Biochemist: The target is a DNA-binding protein from Bifidobacteriaceae.

Target sequence: MSTSALTPRIPYKRLWSLKEVCDQLSMDKRAVMKLVDAGILHMPHGRLPGSKVYITNTSIEKYVGE

Starting minibinder: SNLERRRIRLRNRLGDLVVEIVNLLAPRLSSEESDSLAYRSMMAVFDLVENGAPSPRRRLLRAMRRARREILRERAARRAAQ

The predicted pose of the binder on its target:
Amino acid sequence: MSTSALTPRIPYKRLWSLKEVCDQLSMDKRAVMKLVDAGILHMPHGRLPGSKVYITNTSIEKYVGE
Amino acid sequence: SNLERRRIRLRNRLGDLVVEIVNLLAPRLSSEESDSLAYRSMMAVFDLVENGAPSPRRRLLRAMRRARREILRERAARRAAQ
């Protein structure tokens, strides 16, 4: 009984889309991109014009205090 | 302009594939190893798109397999040195 009330194990998601980060942190896209531009949230590569934004789980966990 | 749009679309398609594979392999790799694989794989995407490589999906998958092998060799080397 009590084990079913425990938080499920965190998924092994290493890379998050911009939308997923926005949804997870309850932030709009502009706010998330400010954190990326400040070097607080990290992409696996540099920003490229027109390219999708993906953010490493490692940087998200550091930002939220994990 | 049409060529640039095609390059951007190809880069995004290959980038999506990298993300899917990195997340799929995550249970087998540490966070540091996963970040390294993501970086090496995205650099391969950039190179393939910039150079106009033929069969870019096949070449990307080959590059990712190579990168994973390198990461595991580095893991083995670290463990041997401890």

Structural biologist: Every structure and change in binding here is a computed prediction, with no measurement behind it.

Biochemist: The binder's Leu29, in a loop, hydrogen-bonds through its backbone to target Arg14, and its Ala38, in helix 2, rests against target Leu15. Can I order Leu29Phe with Ala38Val without losing binding?

Structural biologist: No, predicted binding drops sharply, and no reliable bound structure emerges. Both swaps add bulk, so crowding is plausible, but either could be responsible.

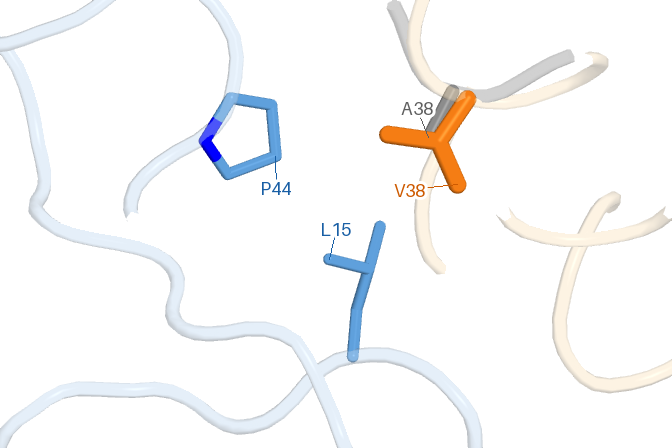
Ala38Val beside target Leu15 and Pro44, with the old side chain gray, the new one orange and target residues blue. Each close-up shows one of several predicted models, with close polar atoms joined by dashes; the discussion ignores those that don't recur across predictions.

Biochemist: In binder helix 1, Asn12 touches target Lys52 and hydrogen-bonds to the backbone there and at Gly50. Could Asn12Asp cost some grip?

Structural biologist: Yes, the modelled grip loosens. The Lys52 contacts survive, but the Gly50 bond goes, as does binder Ile8's contact with Gly50. Aspartate lacks asparagine's donor amide, which may matter beside this loop's backbone.

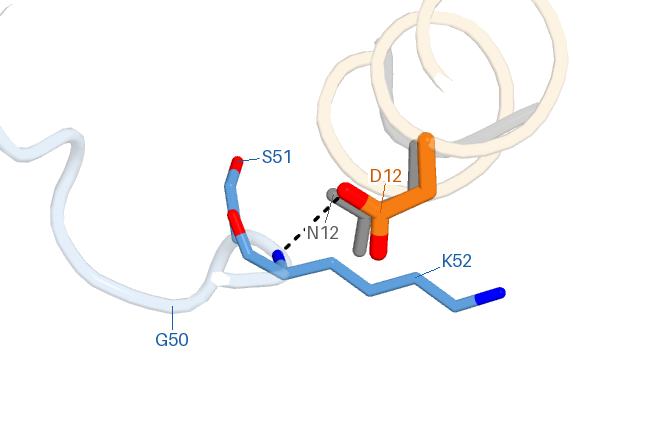
Asn12Asp with target Gly50, Ser51 and Lys52.

Biochemist: Binder Ala38 sits against target Leu15, while its neighbor Tyr39 only grazes target Pro44. Does Ala38Pro with Tyr39His make a better binder?

Structural biologist: No, a worse one, by prediction. Pro38 keeps the Leu15 contact and His39 bonds to Pro44's backbone, but binder Ala26, Leu29 and Ser31 lose their hydrogen bonds to target Arg14. Proline may distort helix 2, though the swaps cannot be separated.

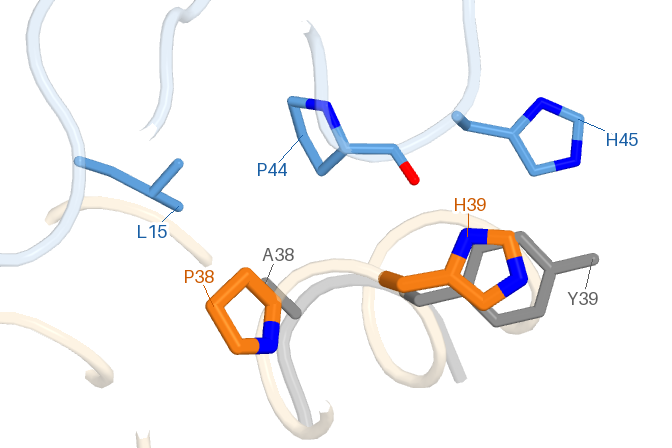
Ala38Pro and Tyr39His near target Leu15, Pro44 and His45.

Biochemist: Phe46, in binder helix 2, leans on target Leu48. Should I prioritize Phe46Asp?

Structural biologist: Yes, predicted binding rises, and this becomes the parent sequence. Asp46 touches and hydrogen-bonds to target His45, and binder Tyr39 now meets that histidine too, although binder Asn12 loses its bond to target Gly50. A polar partner for His45 seems worth more than the old hydrophobic contact.

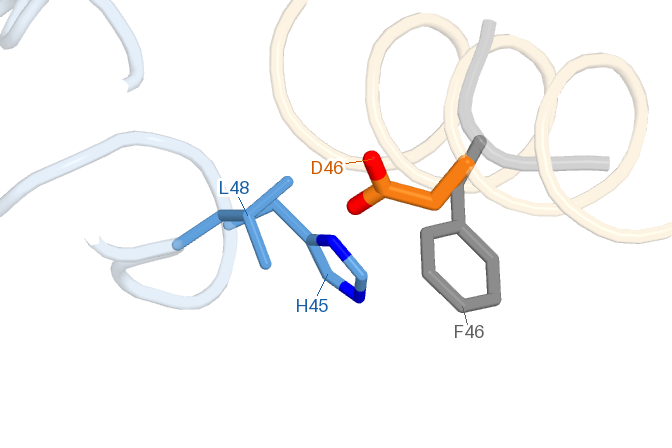
Phe46Asp with target His45 and Leu48.

Biochemist: Ser34, in binder helix 2, nestles against target Arg14 and hydrogen-bonds to it. Does Ser34Glu give a better or a worse binder?

Structural biologist: A much worse one in the prediction, with no trustworthy placement on the target. Glutamate can pair with arginine, but I suspect this spot has no room for the longer side chain.

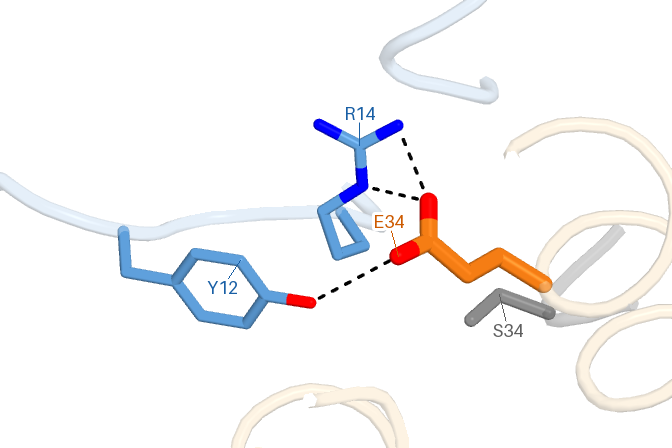
Ser34Glu near target Tyr12 and Arg14.

Biochemist: Val19, in binder helix 1, contacts target Leu15 and Tyr54. Should the Val19Ala variant bind worse than the parent sequence?

Structural biologist: No, it is expected to bind about the same. Alanine still reaches both residues, so valine's extra methyl groups apparently add little. The parent sequence keeps valine.

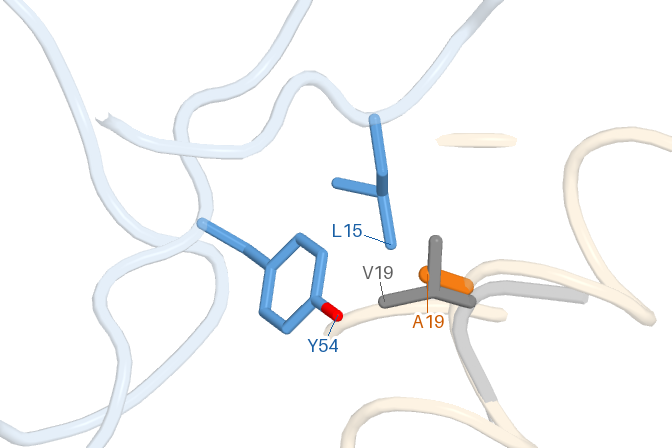
Val19Ala with target Leu15 and Tyr54.

Biochemist: Ile8, early in binder helix 1, lies against target Gly50 in the starting design. Can I order Ile8Val without worrying about binding?

Structural biologist: Yes, binding is predicted to hold steady. Val8 touches target Leu48 and Ser51 instead, so the loop seems to accept either branched side chain. With no gain, isoleucine stays.

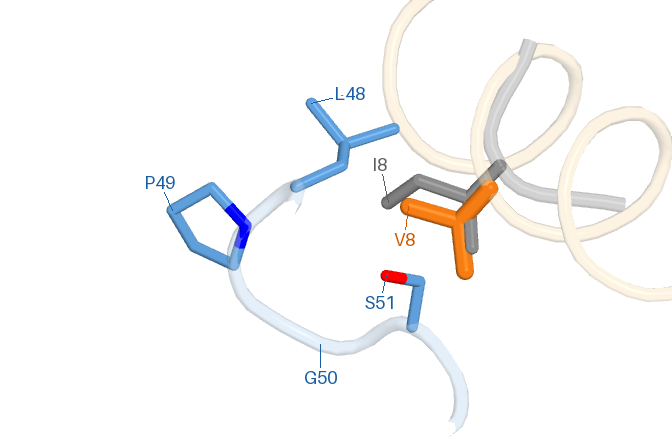
Ile8Val beside the target loop of Leu48, Pro49, Gly50 and Ser51.

Biochemist: In binder helix 1, Arg11 lies along target Leu48 and Ser51, and Asn12 touches target Lys52 and bonds to its backbone. Could Arg11Lys with Asn12Ser loosen the grip?

Structural biologist: Yes, the computed grip loosens greatly. Lys11 only brushes Ser51, Ser12 hardly reaches Lys52, and binder Leu29 and Ser34 lose their hydrogen bonds to target Arg14. Both replacements are smaller and probably leave the loop poorly supported, but their shares of the loss are unknown.

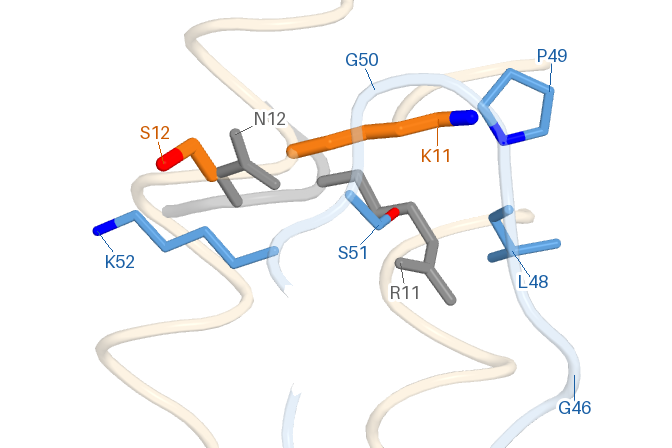
Arg11Lys and Asn12Ser near target Gly46 and the stretch from Leu48 to Lys52.

Biochemist: Asp35, in binder helix 2, hydrogen-bonds to target Thr58. Does Asp35Leu improve the binder?

Structural biologist: No, it is predicted to be far worse. Leucine cannot make that bond and only skims target Thr56. Binder Ala38, Met42 and Met43 also lose contact with target Leu15, Pro44 and His45, respectively, suggesting that the aspartate helps seat the whole helix.

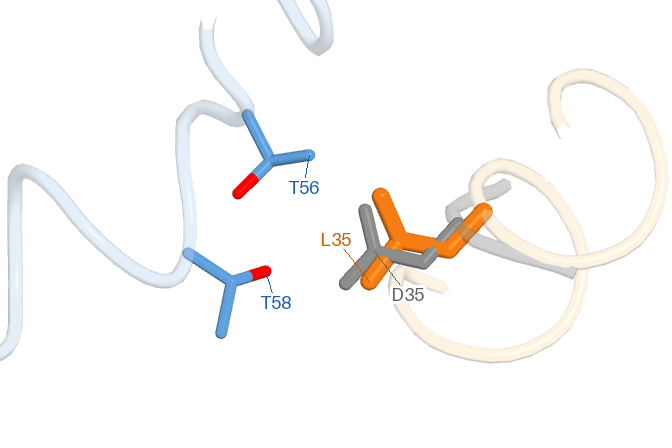
Asp35Leu with target Thr56 and Thr58.

Biochemist: Binder Val19 and Ala38 both touch target Leu15, and Val19 also meets target Tyr54. Should I prioritize Val19His with Ala38Leu?

Structural biologist: No, predicted binding falls steeply, and the binder's position becomes uncertain. Two larger side chains around one leucine may overfill the space, though either alone might do the damage.

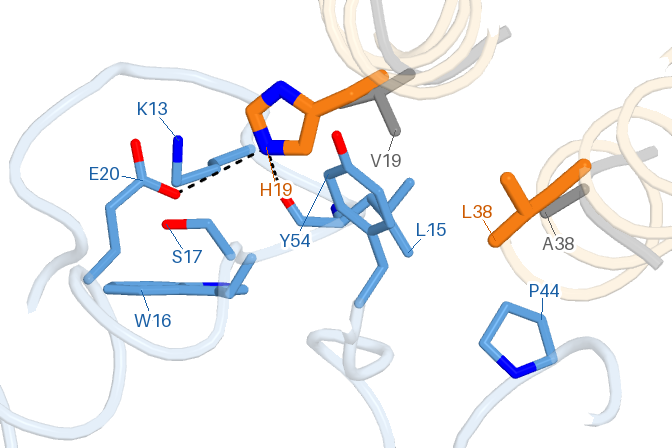
Val19His and Ala38Leu among target residues including Leu15, Pro44 and Tyr54.

Biochemist: Tyr39, in binder helix 2, now rests on target His45. Is the binder better or worse with Tyr39Trp?

Structural biologist: Neither, it stays comparable in the prediction. Trp39 covers target Pro44 as well as His45, and binder Ile8 picks up target Ser51. The position seems to tolerate a larger ring without profiting from it, and tyrosine stays.

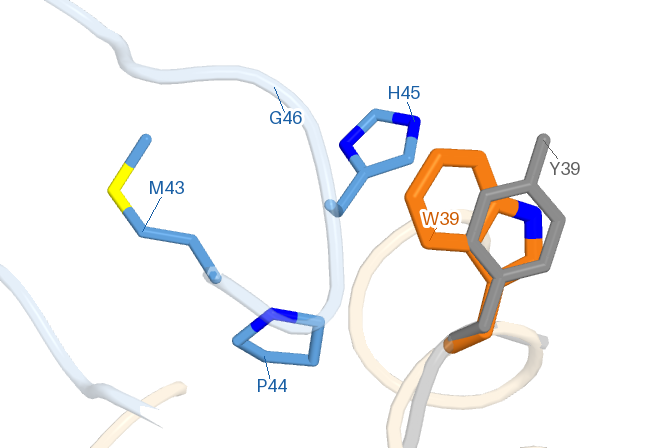
Tyr39Trp beside target Met43, Pro44, His45 and Gly46.

Biochemist: Val22, in binder helix 1, sits against target Arg14 and Leu15. Should the Val22Phe variant bind worse than the parent sequence?

Structural biologist: Yes, it is expected to bind far worse, and no dependable complex is predicted. The ring is probably too large for the space valine occupies.

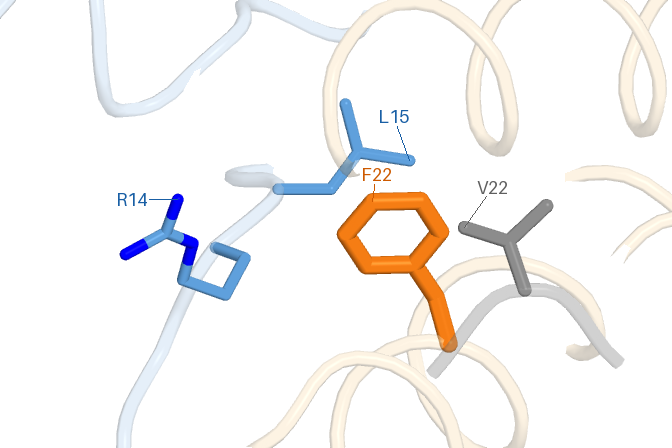
Val22Phe with target Arg14 and Leu15.

Biochemist: Met42, in binder helix 2, lies across target Pro44 and His45. Can I order Met42His without losing binding?

Structural biologist: No, modelled binding drops a long way. His42 still touches both, and only binder Met43's contact with target His45 disappears, so the contacts hardly explain such a loss. Perhaps a flexible, nonpolar chain fits better than a rigid, polar ring.

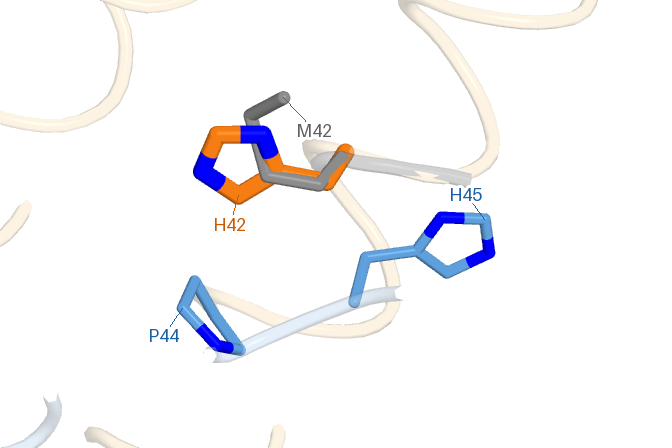
Met42His with target Pro44 and His45.

Biochemist: Binder Val19 contacts target Leu15 and Tyr54, and binder Ser34 touches and hydrogen-bonds to target Arg14. Could Val19Glu with Ser34Ala cost some grip?

Structural biologist: No, the predicted grip tightens, and both swaps enter the parent sequence. Glu19 keeps valine's contacts and adds a salt bridge to target Lys13, despite the like charge of target Glu20 nearby. Ala34 still touches Arg14, without the hydrogen bond.

Elsewhere, binder Ile8 gains target Leu48 and Ser51, and binder Arg11 bonds to target Lys52's backbone, while binder Leu29 and Met42 let go of target Arg14 and His45, respectively. The salt bridge is a plausible source of the gain, but neither swap is isolated.

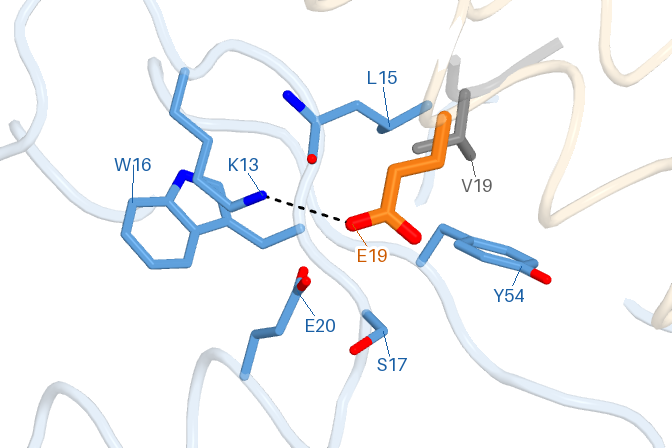
Val19Glu among target residues including Lys13, Leu15, Glu20 and Tyr54.

Biochemist: Binder Asp35 now touches target Thr56 as well as bonding to Thr58. Does Asp35Trp make a better binder?

Structural biologist: No, the prediction is far worse and gives no credible binding arrangement. Together with the leucine result, this suggests that the threonines favor a short, polar partner over a bulky, hydrophobic one.

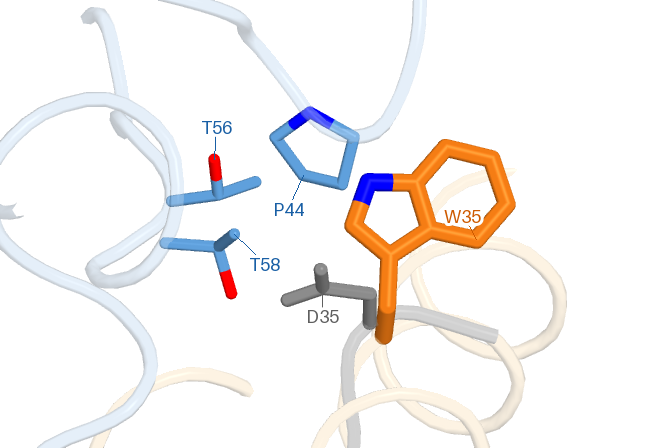
Asp35Trp near target Pro44, Thr56 and Thr58.

Biochemist: Binder Arg11 touches target Leu48 and hydrogen-bonds to target Ser51 and the backbones of Gly46 and Lys52. Should I prioritize Arg11Phe?

Structural biologist: Yes, computed binding rises, and the swap is kept. Phe11 gives up those bonds but settles against target His45, Leu48, Ser51 and Tyr54. Binder Met42 regains target His45 and binder Asp46 bonds to target Gly46's backbone, while binder Asn12, Asp35 and Ala38 lose contact with target Ser51, Thr56 and Pro44, respectively. Burying a ring among these largely aromatic and nonpolar neighbors probably outweighs arginine's hydrogen bonds.

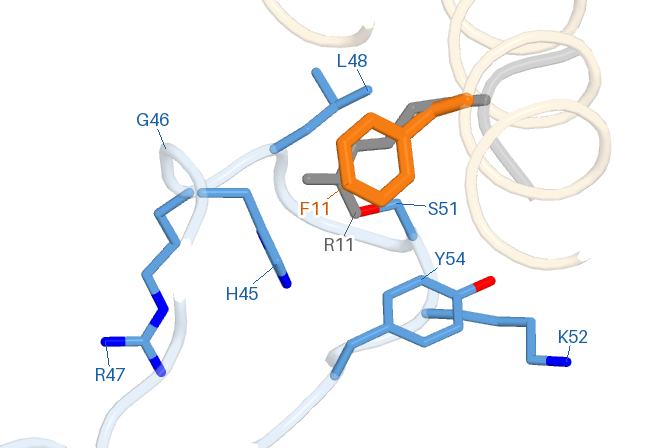
Arg11Phe among target residues including His45, Leu48, Ser51 and Tyr54.

Biochemist: Which design comes out best overall?

Structural biologist: The one combining Arg11Phe, Val19Glu, Ser34Ala and Phe46Asp. It is predicted to bind far better than the starting design, with a confidently modelled interface.

Final sequence: SNLERRRIRLFNRLGDLVEEIVNLLAPRLSSEEADSLAYRSMMAVDDLVENGAPSPRRRLLRAMRRARREILRERAARRAAQ

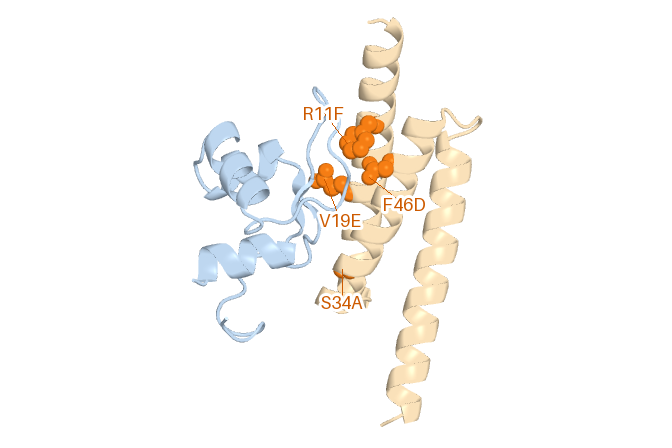
The final complex, with the target pale blue, the binder pale orange and side chains that differ from the start as orange spheres.

Biochemist: What does this target want from a binder?

Structural biologist: On binder helix 1, the predictions favor an aromatic ring at 11, between target His45, Leu48 and Tyr54, and asparagine at 12 for target Lys52's backbone. Binder Asp16 pairs with target Lys52 and Tyr54, and binder Asn23 bonds to the backbone of target Arg14 and Leu15, though neither is varied here. Glutamate at binder position 19, reaching target Lys13, is favored together with alanine at 34.

On helix 2, they favor aspartate at 35 for target Thr58, methionine at 42 over target Pro44 and His45, and aspartate at 46 beside that histidine. Binder positions 8 and 39 tolerate similar replacements.

They disfavor hydrophobic bulk at binder position 35, histidine at 42, aspartate at 12, and shrinking 11 and 12 together. Near target Arg14 and Leu15, they favor keeping binder positions 22 and 34 small, and probably 38 too, although that position only ever changes alongside another swap.